# Nanobody design against a DUF4286 domain-containing protein

The target is a DUF4286 domain-containing protein from the Microgenomates group, and the sequence used here may be one domain of it. The binder is a 126-residue nanobody (VHH). Every structure and binding outcome described here is computed rather than measured.

Target sequence: MKVLQWSMTIPNNKEQAFIKWFDEFAGPTLEGFGAKKHELHKVEDKQIIGRQTLEKNRFIERVYFEDSFNLPDYFTNVKNNSEAHKLSQSYEEIFGATDIELRILVSP

Starting design: QVQLVETGGGLVQPGGSLRLSCTASGFTSGFIVLRWVRQAPGKGLEWLSGIIVDDGDTTYADSVKGRFTISRDNAKNTLYLQMNSLQPDDTAVYFCAALVFTRNRPRGTLSVTDYWGQGTQVTVSS

Folding the sequences together gives this model.
Amino acid sequence: MKVLQWSMTIPNNKEQAFIKWFDEFAGPTLEGFGAKKHELHKVEDKQIIGRQTLEKNRFIERVYFEDSFNLPDYFTNVKNNSEAHKLSQSYEEIFGATDIELRILVSP
Amino acid sequence: QVQLVETGGGLVQPGGSLRLSCTASGFTSGFIVLRWVRQAPGKGLEWLSGIIVDDGDTTYADSVKGRFTISRDNAKNTLYLQMNSLQPDDTAVYFCAALVFTRNRPRGTLSVTDYWGQGTQVTVSS
């Protein structure tokens, strides 16, 4: 599996609306670009192992693809779809997302 | 037929206050974000503030935080922008806007539509 993993901080007062919006609109739309599934996780604030950070309200979004999938096509298709582009902008503009990171995870 | 109509613009002295109103009608169901956006003479659009209709959560641009307050009267379908401590830099046309997310069925096509009012002029001058 290839995995696109976004992580971000969402302000406390926007958390409920963000989760609802993601489940109804963002997640299902991202799957429509060839993904097998999507997930949204909230990171527990306390580290179990390692340095305790001051960061709170971290969320992780994962979108899963088969190993043969062409990820550049996914990014191109999302960028060229006006509705998907508006979804991608909404994280910051509507939900106040900060410290957004993207990582690609691959099977070893 | 979504309609957004702004009122309450006008001339005000520096340090003064104004309250803008936006009557918003014609919405069907959906996830709705109402916003205030301004355009100063010769400049681009500047987003100021937004409110999520479902739960009333608000967001502000840093440039207006602490001076402007967005609010909504659900019974009247009216969005407000209270503007305090106005300065000449706040001179602009102020727009009410709505971003509406809909899905016509559980696995149907996403629609994201941006509706705009005609704008109301705010002038801050001594």

Numbering runs sequentially along each chain and follows no antibody scheme.

## The site

The site is mostly helical. Target residues W21, F25, L87, I94 and F95 form a hydrophobic patch, bordered by the polar and charged K14, K20, E24, T29, E83, K86 and E93.

In the starting design, the binder covers the patch with F31 and V33 of CDR1, I52 of CDR2, and F101 and L110 of CDR3. Other CDR2 residues reach target K14 and K20. Each variant is made from the running best and compared with it, beginning with the starting design.

## The hydrophobic patch and its polar border

Per the model, binding after V33->I and T102->V moves downward relative to the running best. Binder V33 rests against target I94, while T102 in CDR3 only grazes target F25. Isoleucine may be too bulky beside I94, but the variant has no reliable pose, and either edit could be responsible.

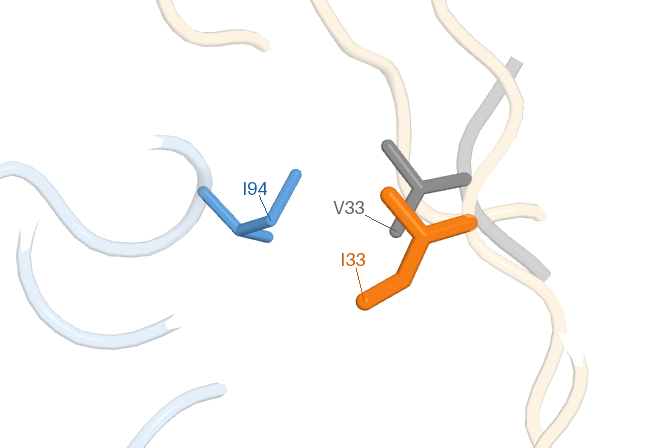
V33->I beside target I94, with the old side chain in gray, the new one in orange and the target in blue. Here and below, any dashes link polar atoms that lie close in one sampled model; the text follows the consensus of the predictions, so the two can differ.

The D57->S and F101->L edits reduce predicted affinity for the target. Binder D57 in CDR2 makes only glancing contact with target N13 and K14, whereas F101 sits among target W21, F25, L87 and I94. Leucine is hydrophobic but lacks the broad ring, so it may fill that space less well. The new contacts are too uncertain to confirm this.

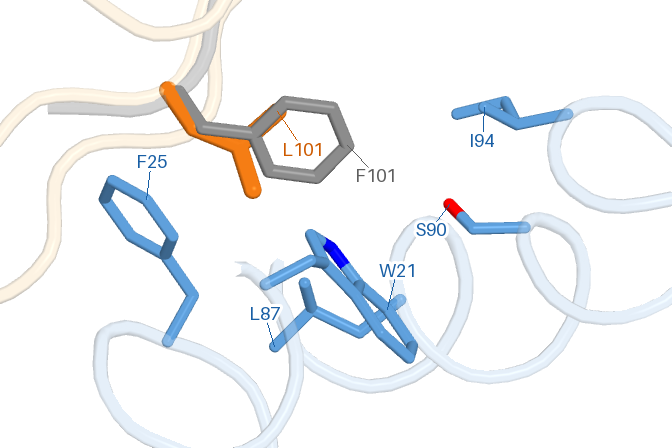
F101->L among target W21, F25, L87, S90 and I94.

Once R103->Y and S111->D are made, the binder is expected to grip the target far more loosely than the running best does. In CDR3, R103 hydrogen-bonds to the backbone of target E24 and F25, and S111 brushes target E83. The variant cannot be placed with confidence. Tyrosine probably cannot reproduce arginine's hydrogen bonds, and aspartate may be repelled by E83.

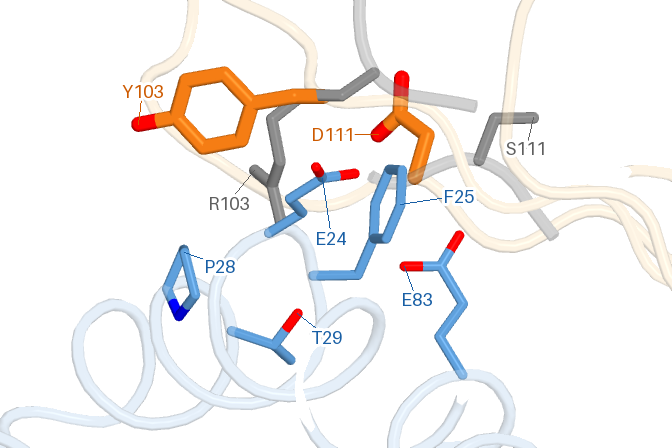
R103->Y and S111->D with target E24, F25, P28, T29 and E83.

Were the binder to take on V33->I and T59->V, the predicted result would be a loss of binding. Binder T59 in CDR2 hydrogen-bonds to target K14, and valine has a similar shape without the hydroxyl. No dependable pose emerges. This second loss with V33->I casts suspicion on extra bulk against target I94, although that edit is paired both times.

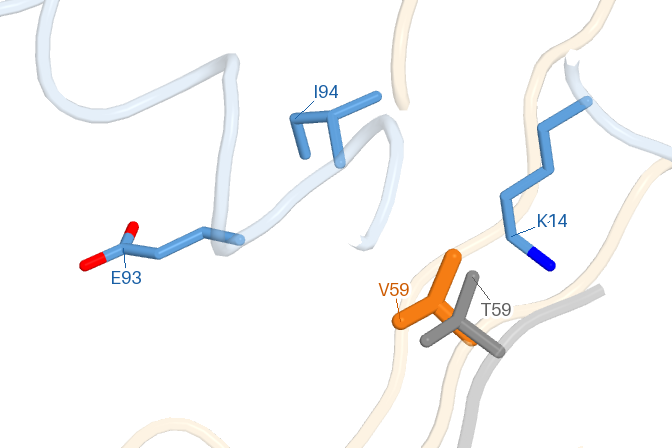
T59->V near target K14, E93 and I94.

Modelled binding after I52->V and D54->S falls below that of the running best. Binder I52 lies against target I94 and F95, and D54 in the same loop forms a salt bridge with target K20. A shorter hydrophobic reach and a missing charge could each hurt, though the model does not settle where this variant sits.

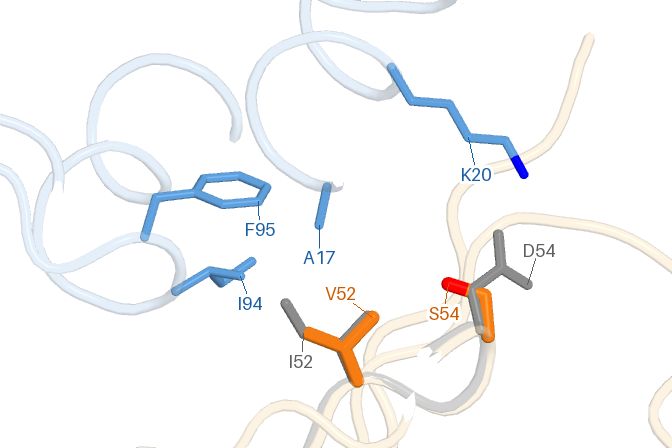
I52->V and D54->S, laid onto the earlier design's pose, with target A17, K20, I94 and F95.

## CDR3 beside target P28 and T29

The T102->S and L110->T edits enhance predicted affinity, and both are carried forward. Binder position 102 grazes target F25 before and after. L110 touches target F25, T29, E83 and L87, whereas T110 lies against F25 and P28 and hydrogen-bonds to T29. Elsewhere, binder V112 gains a backbone hydrogen bond to target E83, and binder F101 loses target L87.

Threonine offers a methyl for packing and a hydroxyl for bonding, which plausibly suits the edge of the patch. The contacts point to position 110, but the two edits are not separated.

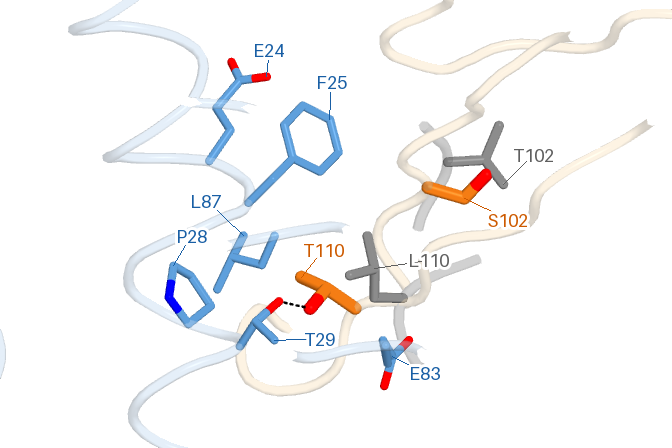
L110->T and T102->S with target E24, F25, P28, T29, E83 and L87.

With S102->E and T110->I in place, the binder is predicted to hold the target more loosely than the new running best does. Binder E102 still only skims target F25. I110 packs against target F25 and T29 but has no hydroxyl to bond with T29. Binder F101 regains target L87, yet the backbone bond from V112 to target E83 disappears, as does the packing of binder T59 on target E93 and binder L99 on target K86. The lost hydrogen bonds may matter more than the recovered packing.

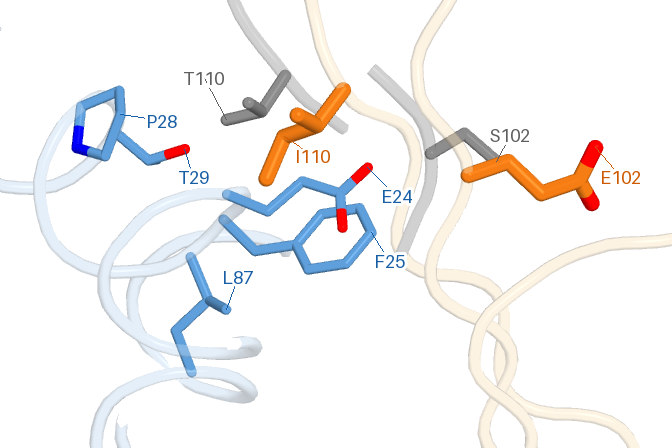
T110->I and S102->E with target E24, F25, P28, T29 and L87.

## The central patch and the loops around it

Adopting F31->W and T58->Y would bring a computed loss of binding. Binder F31 contacts target W21, F25 and F95. The larger W31 keeps W21 and F25 but leaves F95, reaching target A17 and K20 and hydrogen-bonding to E24. In CDR2, the backbone bond from T58 to target K14 gives way to light contact between Y58 and target N13 and K14.

Binder D57 picks up a backbone bond to K14, I52 gains target F95, and T59 loses its packing on target E93. The bulkier residues seem to rearrange the interface without improving its fit, so new contacts alone are no sign of progress.

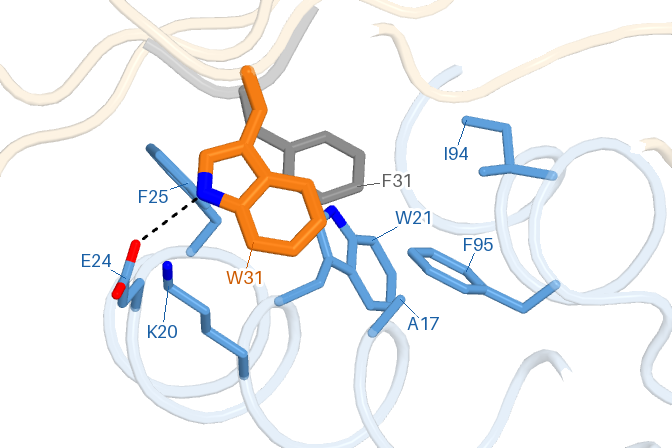
F31->W with target A17, K20, W21, E24, F25, I94 and F95.

In the model, I52->V with L99->T moves binding downward. In the running best, binder I52 leans on target I94, and L99 in CDR3 leans on target K86. Neither smaller replacement keeps a stable contact. Binder F101 recovers target L87, and binder D114 forms a salt bridge with K86, apparently without making up the difference. Both variants containing I52->V fare worse, consistent with a need for isoleucine's reach.

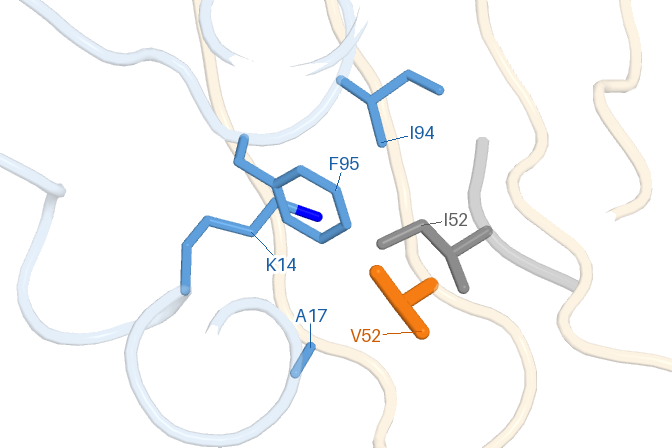
I52->V with target K14, A17, I94 and F95.

Together, F31->I and F101->R sharply reduce predicted affinity. Both binder phenylalanines contact target W21 and F25, with F31 also reaching target F95 and F101 reaching target I94. The variant has no trustworthy pose. It removes both rings and puts a charge where the target is hydrophobic, which is probably costly because a buried charge gives up its bonds to water.

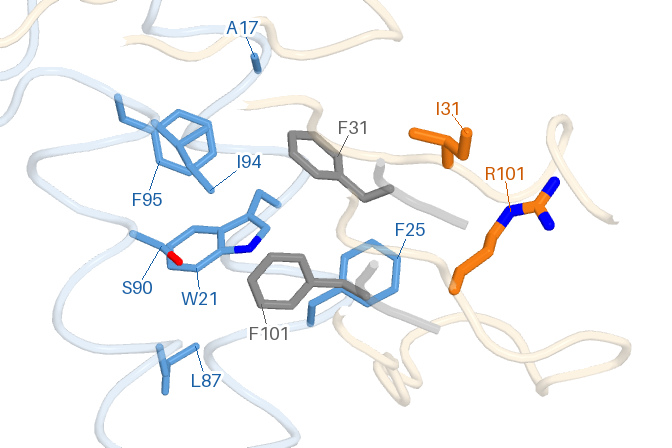
F101->R and F31->I, laid onto the earlier design's pose, with target residues including W21, F25, I94 and F95.

Once R107->M and V112->D are made, the modelled grip is far looser than that of the running best. Binder R107 in CDR3 has no lasting contact with the target, while V112 packs against target E83 and K86 and makes a backbone hydrogen bond to E83. The new arrangement is unresolved. Aspartate is the likelier cause, since it removes a nonpolar surface and brings a negative charge next to E83.

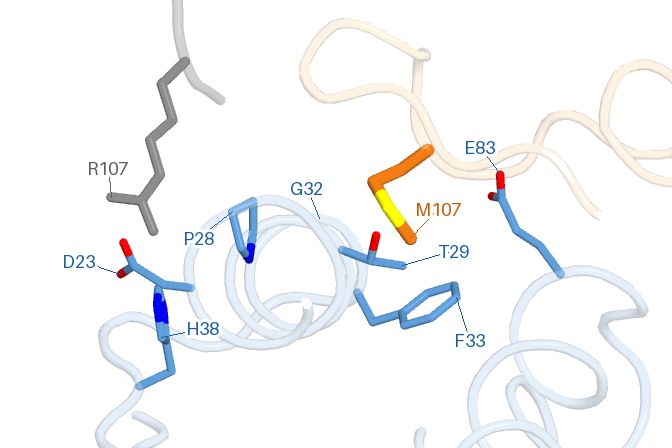
R107->M, laid onto the earlier design's pose, with target D23, P28, T29, G32, F33, H38 and E83.

If the binder took on F31->Y and S102->V, the expected result would be weaker binding. Tyrosine adds a hydroxyl to a ring that sits against target W21, F25 and F95. Valine replaces a small polar residue at the fringe of F25. With no firm pose, neither can be singled out, although valine at binder position 102 also appears in an earlier loss.

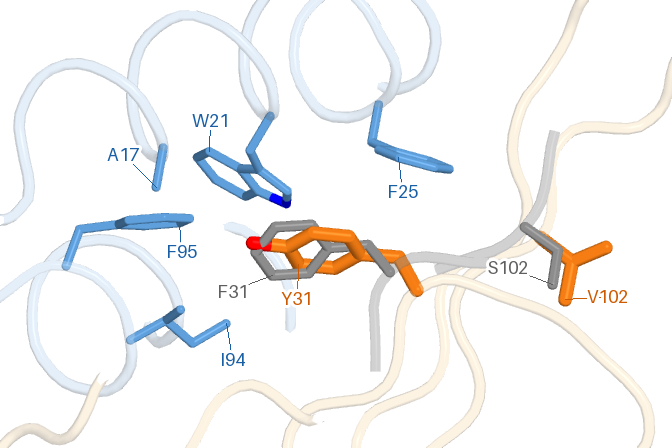
F31->Y and S102->V with target A17, W21, F25, I94 and F95.

## The charged flanks and the aromatic centre

Per the model, binding after T59->D and T110->L moves neither up nor down to any clear degree, and the running best stays. Binder T59 by now packs against target K14, E93 and I94 and hydrogen-bonds to the E93 backbone. D59 exchanges these for a salt bridge with K14. Binder L110 gives up the hydrogen bond to target T29 and returns to packing against F25, T29, E83 and L87.

Elsewhere, binder F31 and I52 gain target A17, and D54 bridges to target K20. Binder framework residue W47 loses target E93, T58 loses its backbone bond to target K14, and L99 loses target K86. The changes appear to cancel, so threonine at 110 is not essential in every context.

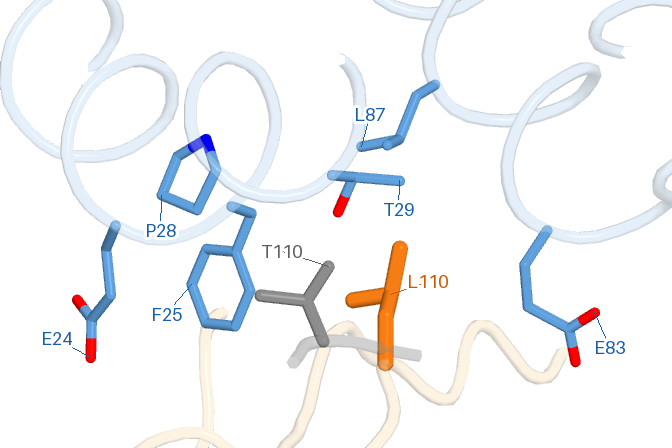
T110->L with target E24, F25, P28, T29, E83 and L87.

The T58->E and F101->E edits greatly lower computed affinity. Binder T58 makes a backbone hydrogen bond to target K14, and F101 nestles against target W21, F25 and I94. The model finds no convincing placement for the variant. Leucine, arginine and glutamate at 101 all accompany losses, with the charged pair in the larger ones. This suggests a need for the nonpolar ring, though each comes with a second edit.

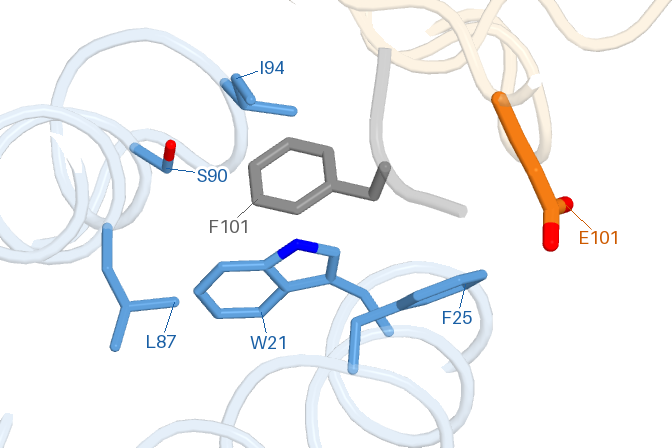
F101->E, laid onto the earlier design's pose, with target W21, F25, L87, S90 and I94.

Once D55->S and V112->I are made, the binder is predicted to grip far more tightly than the running best does, and both edits are kept. Binder D55 in CDR2 grazes target A17, and S55 has no steady contact. I112 preserves the backbone bond to target E83 and the packing against E83 and K86, and it also reaches target L87. Binder R103 now lies against target E24, F25 and P28.

Isoleucine's extra carbon plausibly extends coverage of the hydrophobic patch. Removing the charge at 55 may also contribute.

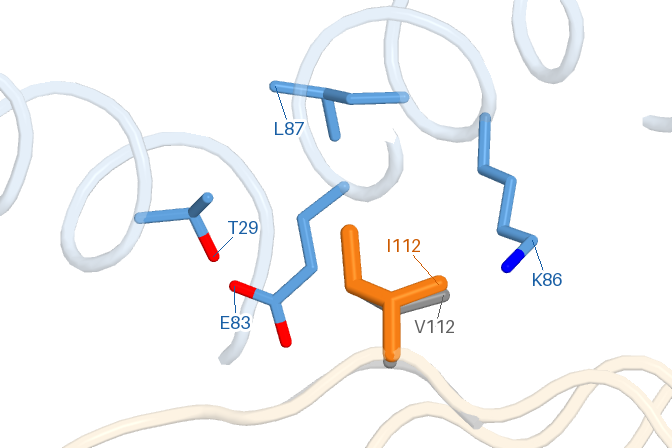
V112->I with target T29, E83, K86 and L87.

Were the binder to take on F31->M and P106->A, the predicted result would be an improvement in binding, so both are carried forward. Binder M31 keeps contact with target W21 and F25 but loses F95. Position 106 in CDR3 has no stable target contact as either proline or alanine. The contacts do not explain the gain. Flexible methionine might fit the target's rings more easily, or removing proline might relax the loop.

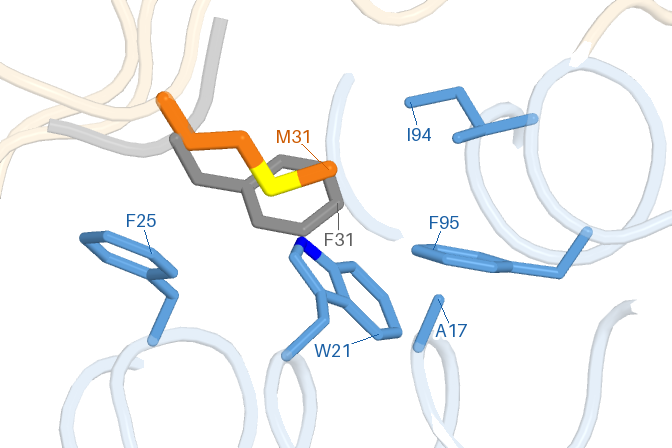
F31->M with target A17, W21, F25, I94 and F95.

## The whole interface

The overall best design carries F31->M, D55->S, T102->S, P106->A, L110->T and V112->I. It is predicted to bind far better than the starting design, and its interface is modelled with confidence.

Final design: QVQLVETGGGLVQPGGSLRLSCTASGFTSGMIVLRWVRQAPGKGLEWLSGIIVDSGDTTYADSVKGRFTISRDNAKNTLYLQMNSLQPDDTAVYFCAALVFSRNRARGTTSITDYWGQGTQVTVSS

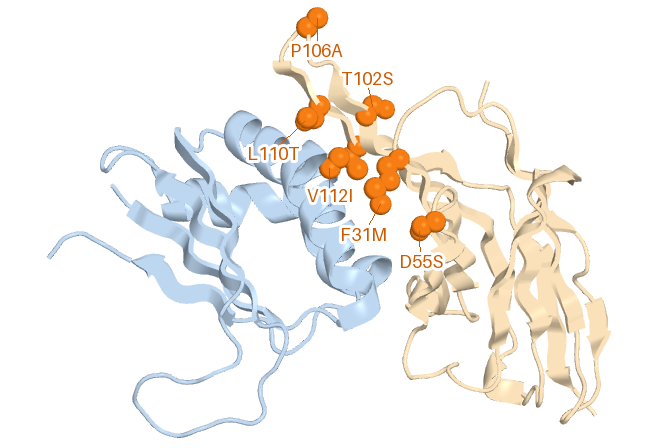
The final complex, with the target in pale blue, the binder in pale orange and the side chains that differ from the start as orange spheres.

Because the edits come in pairs, preferences at single positions are inferences. The predictions favor nonpolar binder residues over the central patch: phenylalanine at 101 and methionine at 31 against target W21 and F25, and valine at 33 and isoleucine at 52 against target I94. They also favor isoleucine at 112, which reaches target L87 while keeping a backbone bond to E83.

Around the border, they favor a mix of packing and hydrogen bonds. Binder R103 bonds to the backbone of target E24, T110 to target T29, T58 to target K14, and T59 to the backbone of target E93. Binder W47 adds packing against target E93, as L99 and D114 do against target K86. A small serine suits binder position 102.

The predictions argue most strongly against charge at binder position 101, aspartate at 111 or 112 beside target E83, and tyrosine in place of R103. They also disfavor larger rings at 31, extra bulk at 33, and shorter side chains at 52 and 99.